The target is an AraC family transcriptional regulator from Enterobacterales.

Target sequence: MDAFAYTLAILYYENFKNAYRSEQGYIKKDVLIKDILFYLNNNYREKITLEQLSKKFRASVSYICHEFTKEYRISPINYVIQRRMTEAKWSLTNTELSQAEISWRVGYENVDHFAKLFLRHVGCSPSDYRRQFKNCFAEQEILSEFPQPVSLVG

Starting minibinder sequence: MSKEEFKELFEAALEIVTIVEEDPEQEDRYPEALPYLKRAVRAAARNANSPEYSSDFIRNVFFAYDLYQNGNKRLLIHTLKILIDSL

Modelled complex:
Amino acid sequence: MDAFAYTLAILYYENFKNAYRSEQGYIKKDVLIKDILFYLNNNYREKITLEQLSKKFRASVSYICHEFTKEYRISPINYVIQRRMTEAKWSLTNTELSQAEISWRVGYENVDHFAKLFLRHVGCSPSDYRRQFKNCFAEQEILSEFPQPVSLVG
Amino acid sequence: MSKEEFKELFEAALEIVTIVEEDPEQEDRYPEALPYLKRAVRAAARNANSPEYSSDFIRNVFFAYDLYQNGNKRLLIHTLKILIDSL
């Protein structure tokens, strides 16, 4: 997004957030939820809580969770986890960074916690993922070798 | 791969995923999007160090593939639109 489009998005958000509270909620609702997604896409490496989102976007936690999940079929916090796991996969296959450094870069201070989440969401350990895909550098094999993600319910 | 070629791949995947999201009876078409996303990821990996494509673009192509694998059609549609608009 170029600087002009980003500036317009910020100004639109600030102006229409106040209008949303007063009269035009459903129109501003679409913009609000997209602005939250944009924020998460640019800030998933930082600590994110529902309380921070509620304060920043001036909407209740319940409203944000309900409308974001309705629109995107995933909670804001689970979206952050998924985004972090994708970045971890990319780093494991395209860099020489250690698991500890990858963990820190995607937003986890505790590498053991990162490894457990990675196993749960990706289906194999970070070490196994790197070994399987870093050594398999033929382009046609990268996608067929990716493990299926573990279901959040299962 | 040129920007136009990336755009064609994303548009093809976007069309299929949009149809499937809007009509559950067409779920069996969802795998038709996979070849386009595979070609896009392969090309993104080849261009990971190219100055023509930002690191964010390359990583968002990989994210689109992960969204496909997770079956999250709405986020995939949104991500594909972002990718198309960035080109």
């Amino acid at each position: 997004m170029d600087a002009f489009a980003y500036t317009l998005a910020i100004l639109y958000y600030e102006n229409f957030k106040n209008a949303y509270r007063s009269e035009q909620g459903y129109i501003k609702k679409d913009v609000l939820i997209k602005d939250i997604l944009f924020y998460l896409n640019n800030n998933y490496r930082e600590k994110i809580t529902l309380e921070q989102l509620s304060k920043k976007f001036r909407a209740s936690v319940s409203y944000i969770c309900h409308e974001f999940t309705k629109e995107y079929r995933i909670s804001p916090i689970n979206y952050v986890i998924q985004r972090r796991m994708t970045e971890a996969k990319w780093s494991l296959t395209n860099t020489e960074l250690s698991q500890a450094e990858i963990s820190w870069r995607v937003g986890y201070e505790n590498v053991d916690h990162f490894a457990k989440l990675f196993l749960r969401h990706v289906g194999c350990s970070p070490s196994d993922y790197r070994r399987q895909f870093k050594n398999c550098f033929a382009e046609q094999e990268i996608l067929s070798e990716f493990p299926q993600p573990v279901s959040l319910v299962g | 791969m040129s920007k136009e070629e990336f755009k064609e791949l994303f548009e093809a995947a976007l069309e299929i995923v949009t149809i499937v999201e809007e009509d559950p009876e067409q779920e069996d078409r969802y795998p038709e999007a996979l070849p386009y996303l595979k070609r896009a990821v392969r090309a993104a990996a080849r261009n990971a160090n190219s100055p023509e494509y930002s690191s964010d673009f390359i990583r968002n192509v990989f994210f689109a593939y992960d969204l496909y694998q997770n079956g999250n059609k709405r986020l995939l549609i949104h991500t594909l639109k972002i990718l198309i608009d960035s080109l």

All structures, and every verdict on whether a mutation strengthened, weakened or preserved binding, were computed rather than measured.

## Trial 1: F62Y

F62Y added a hydroxyl to a ring on binder helix 3 that rested against target W90. The modelled interface was essentially unchanged, and the starting design remained the current lead. The tyrosine kept W90 and also reached target F137, while binder A45 met target A138. Either aromatic ring seemed to suit this hydrophobic patch.

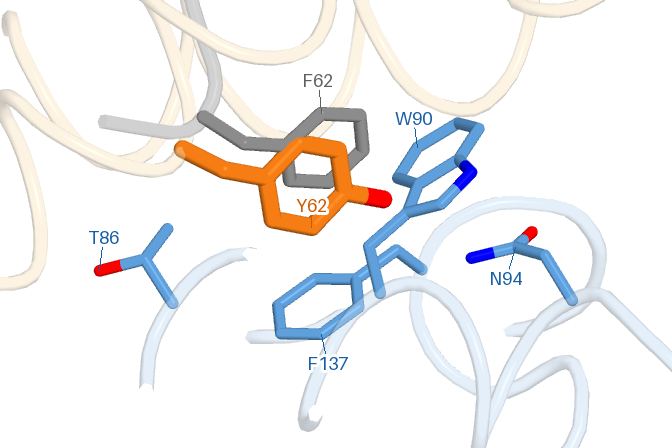
F62Y near target T86, W90, N94 and F137, with the old side chain gray, the new one orange and target residues blue. Throughout, dashed lines are the polar contacts of just the one model drawn; only those that persist from model to model count as bonds in the text.

## Trial 2: H78A

On binder helix 4, H78A cut back a histidine that lay against target L37. The modelled interface improved greatly, making this variant the current lead. The alanine only grazed target L37 and Y72, but elsewhere binder Y65 gained a hydrogen bond to the backbone of target F146, and binder Q69 met target Q148. Removing a bulky, polar ring probably let the binder settle more comfortably.

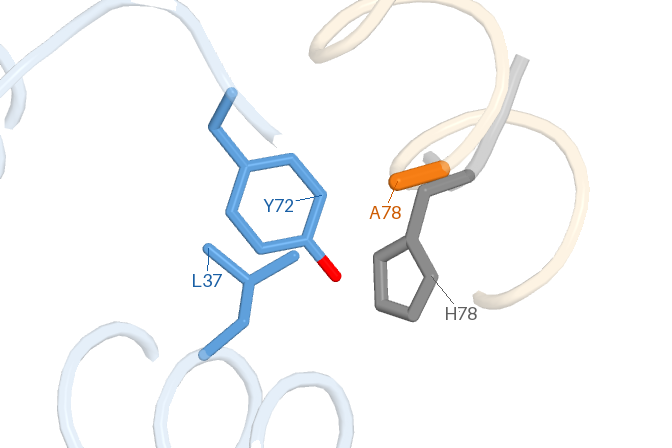
H78A beside target L37 and Y72.

## Trial 3: N60R

N60R put a long, positive side chain on binder helix 3, where asparagine had hydrogen-bonded to target N41. The modelled interface deteriorated. Arginine made only glancing contact with N41, binder Y65 lost its hold on target F146, and binder R42 left target Q140. A short amide apparently matched this polar site better.

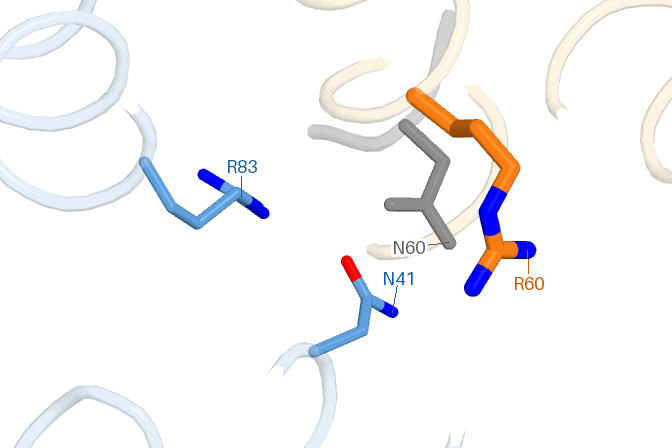
N60R with target N41 and R83.

## Trial 4: D66Y

Binder D66, on helix 3, formed a hydrogen bond with target T86 and a salt bridge with target K89. With D66Y, the modelled interface deteriorated. The tyrosine hydrogen-bonded to target Q82 instead, and the binder shifted, exchanging several contacts around its helix 2. The new bond probably could not repay the loss of both original partners.

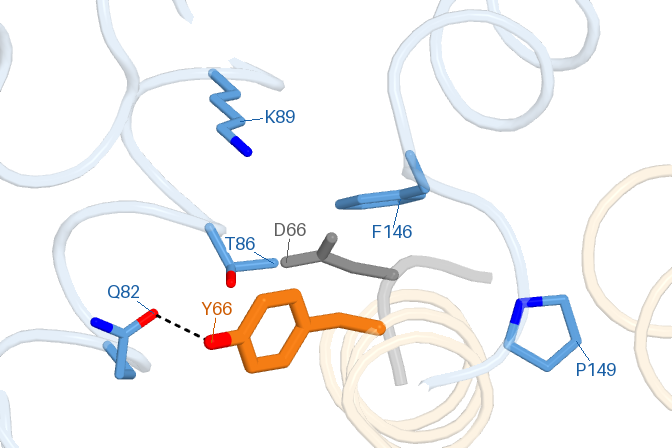
D66Y among target Q82, T86, K89 and F146.

## Trial 5: N72Q

N72Q lengthened a binder loop residue that only brushed target Y72. This improved the modelled interface, and the mutation joined H78A in the current lead. The glutamine formed a hydrogen bond to target Q82, suggesting that one extra methylene brought the amide within reach of a partner.

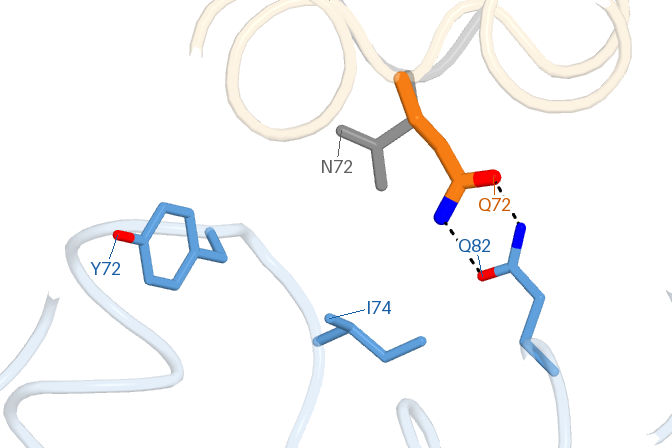
N72Q near target Y72, I74 and Q82.

## Trial 6: A78L

A78L enlarged the alanine on binder helix 4 that lightly touched target L37 and Y72. The modelled interface deteriorated sharply. Leucine merely skimmed those residues and target L11, while the binder moved and lost contacts, including the hydrogen bond from its N60 to target N41. Since histidine and leucine both fared much worse than alanine, size likely mattered more here than polarity.

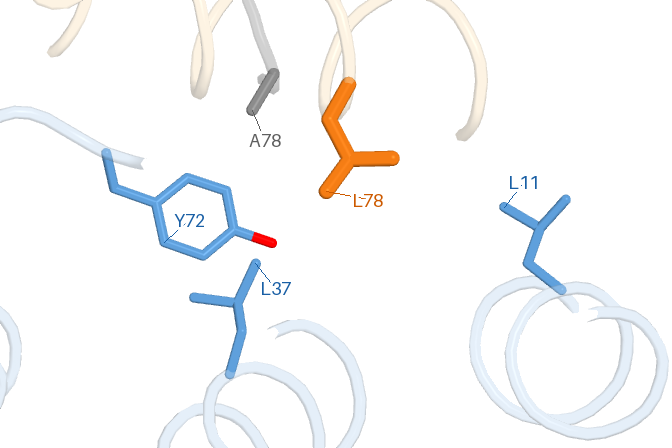
A78L facing target L11, L37 and Y72.

## Trial 7: Q69L

Q69L placed a hydrophobic side chain on binder helix 3, where glutamine had leaned on target Q148. The modelled interface held about level, so the mutation was not kept. Leucine found no lasting partner, which implied that the Q148 contact contributed little.

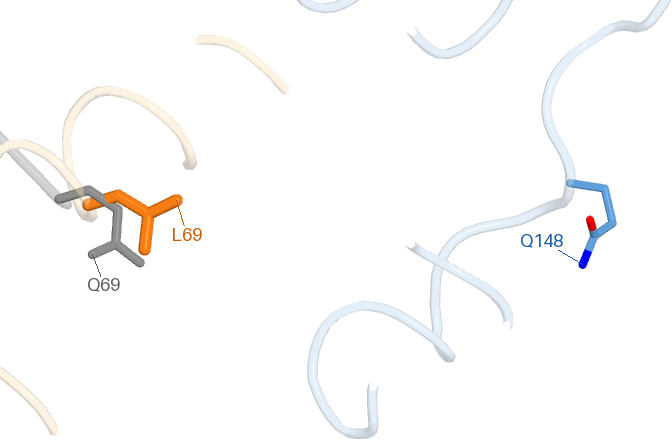
Q69L with target Q148.

## Trial 8: L75Y

Binder L75, on helix 4, nestled among target L37, Y72 and Y79, and L75Y replaced it with a larger aromatic residue. A large deterioration of the modelled interface followed. The binder could not be placed reliably, leaving no new contacts to interpret. Tyrosine may have been too large or too polar for the space leucine filled.

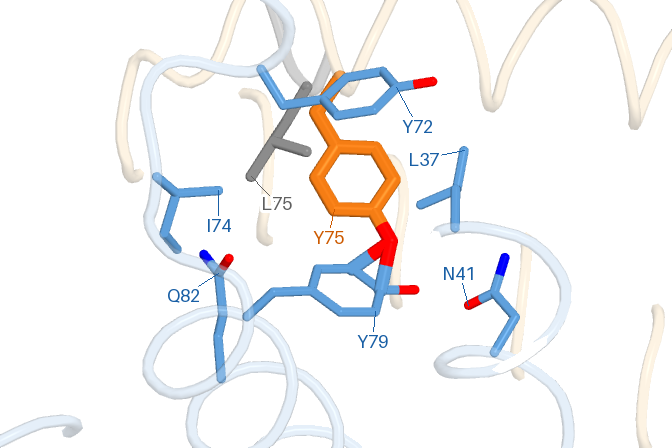
L75Y amid target L37, Y72, Y79 and their neighbours.

## Trial 9: L75A

L75A shortened the same binder leucine, which sat against target L37, Y72 and Y79. The modelled interface deteriorated. Alanine scarcely reached the two tyrosines, and the binder shifted, losing the hydrogen bond between its Q72 and target Q82. Together with L75Y, this pointed to a pocket suited to a medium-sized hydrophobic side chain.

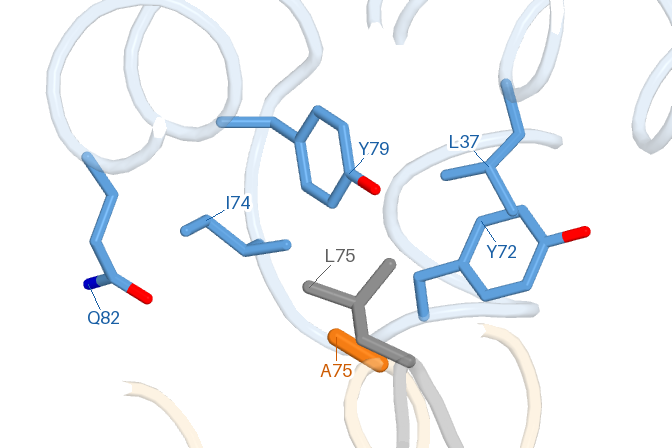
L75A near target L37, Y72, Y79 and Q82.

## Trial 10: D66L

D66L swapped the helix 3 aspartate that linked the binder to target T86 and K89 for a nonpolar residue of similar shape. The modelled interface deteriorated severely. Leucine still touched T86 but could form neither the hydrogen bond nor the salt bridge, and the binder changed position. As with D66Y, the missing carboxylate was the likely cause.

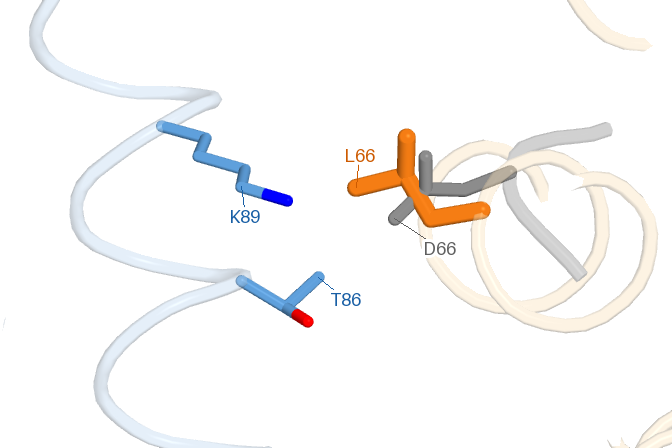
D66L beside target T86 and K89.

## Trial 11: I19E

I19E introduced a negative charge on binder helix 1, at a position with no consistent target contact. There was no appreciable change in the modelled interface, and the current lead stood. Glutamate found no partner either, presumably because it lay too far from the target.

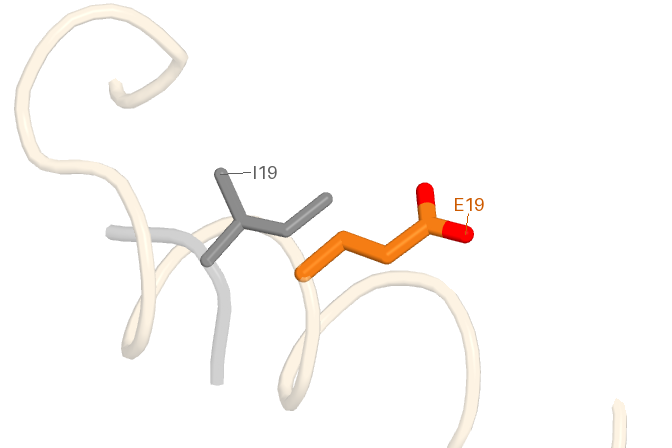
I19E, with no target residue near enough to show.

## Trial 12: R59N

R59N removed a positive charge from binder helix 3. The arginine had formed a salt bridge with target E87 and touched target W90, but also sat near the positive target R45. The modelled interface improved, and R59N was carried into the current lead. Asparagine stayed against E87, while binder A45 gained contact with W90 and binder F63 with target Q82. Relief from charge repulsion may have outweighed the lost salt bridge, a reason to inspect all the neighbours of a charged residue.

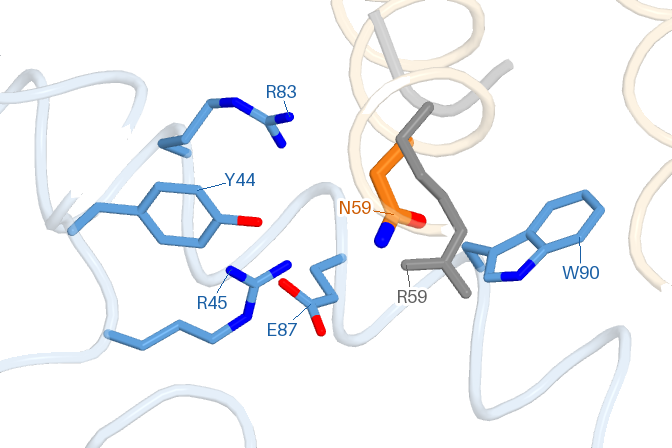
R59N among target R45, E87 and W90.

## Trial 13: R74Y

R74Y replaced an arginine on binder helix 4 that hydrogen-bonded to the backbone of target K70 and E71, formed a salt bridge with E71, and lay against the like-charged target R73. The modelled interface came out about the same, so arginine stayed. Tyrosine touched R73 and hydrogen-bonded to it, while binder L75 lost target L37. The new bond and reduced repulsion plausibly balanced the losses.

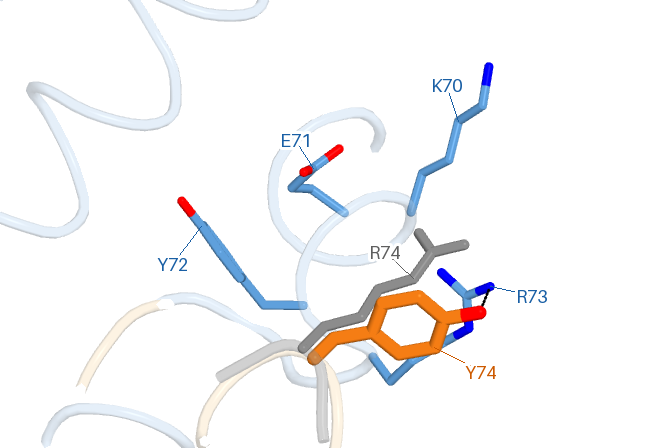
R74Y alongside target K70, E71, Y72 and R73.

## Trial 14: Q72S

Q72S shortened the binder loop residue that hydrogen-bonded to target Q82. This caused the modelled interface to deteriorate greatly. Serine bonded to the backbone of target Y72 and touched target R73, while binder R42 lost target I142. Like asparagine, it seemed too short to reach Q82, although the contacts alone did not explain so large a drop.

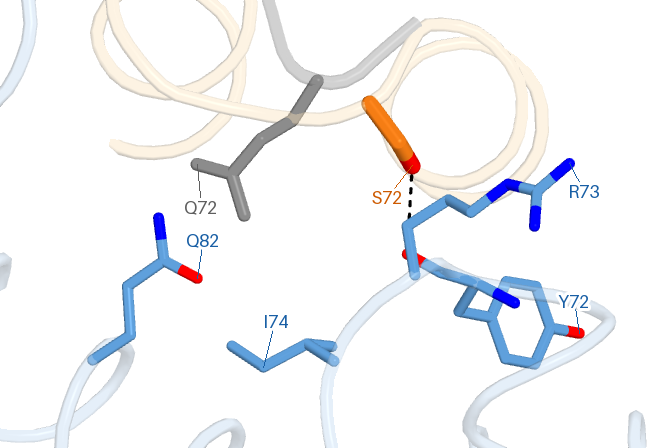
Q72S with target Y72, R73, I74 and Q82.

## Trial 15: A48L

A48L added bulk to a binder loop residue resting on target W90. The modelled interface was comparable, and the current lead kept its alanine. Leucine met target N94 instead, and binder V41 took up contact with W90 as binder A45 lost it. The contacts appeared to be redistributed without net benefit.

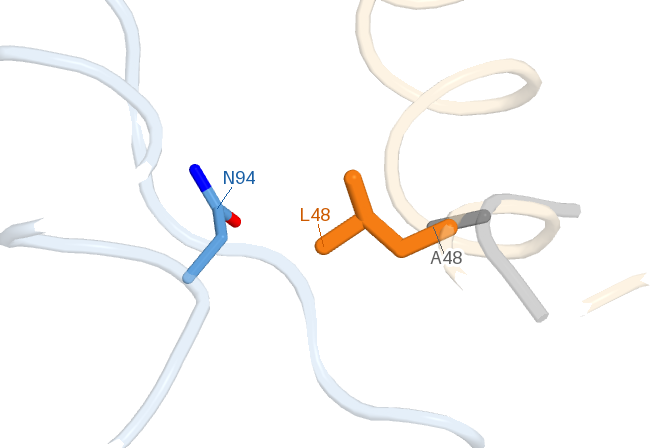
A48L near target N94, with the old binder superimposed on the new pose.

## The final design

The best design in the series carried R59N/N72Q/H78A. Its modelled interface was greatly improved over that of the starting design and was predicted with confidence.

Final sequence: MSKEEFKELFEAALEIVTIVEEDPEQEDRYPEALPYLKRAVRAAARNANSPEYSSDFINNVFFAYDLYQNGQKRLLIATLKILIDSL

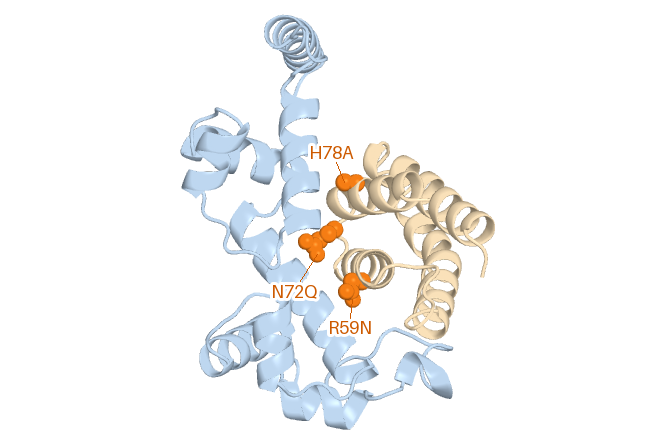
The final complex, with the target pale blue, the binder pale orange and side chains that differ from the start as orange spheres.

The predictions favor a binder whose helices 3 and 4 combine hydrophobic packing with well-placed polar groups. Binder position 62 suits an aromatic ring against target W90 and F137, and position 75 suits leucine among target L37, Y72 and Y79. Binder F63 covered target Y79, Q82, R83 and T86, and binder Y65 engaged target F146, though neither was varied.

Among the binder's polar positions, the predictions favor aspartate at 66 for target T86 and K89, asparagine at 60 for target N41 and R83, and glutamine at 72 for target Q82. They also prefer a neutral asparagine at 59 and a small alanine at 78. Binder positions 19, 48, 69 and 74 each tolerated the one substitution tried. The choices to avoid in the binder are bulk at 78, arginine at 59 or 60, loss of the carboxylate at 66, a shorter side chain at 72, and a much larger or smaller one at 75.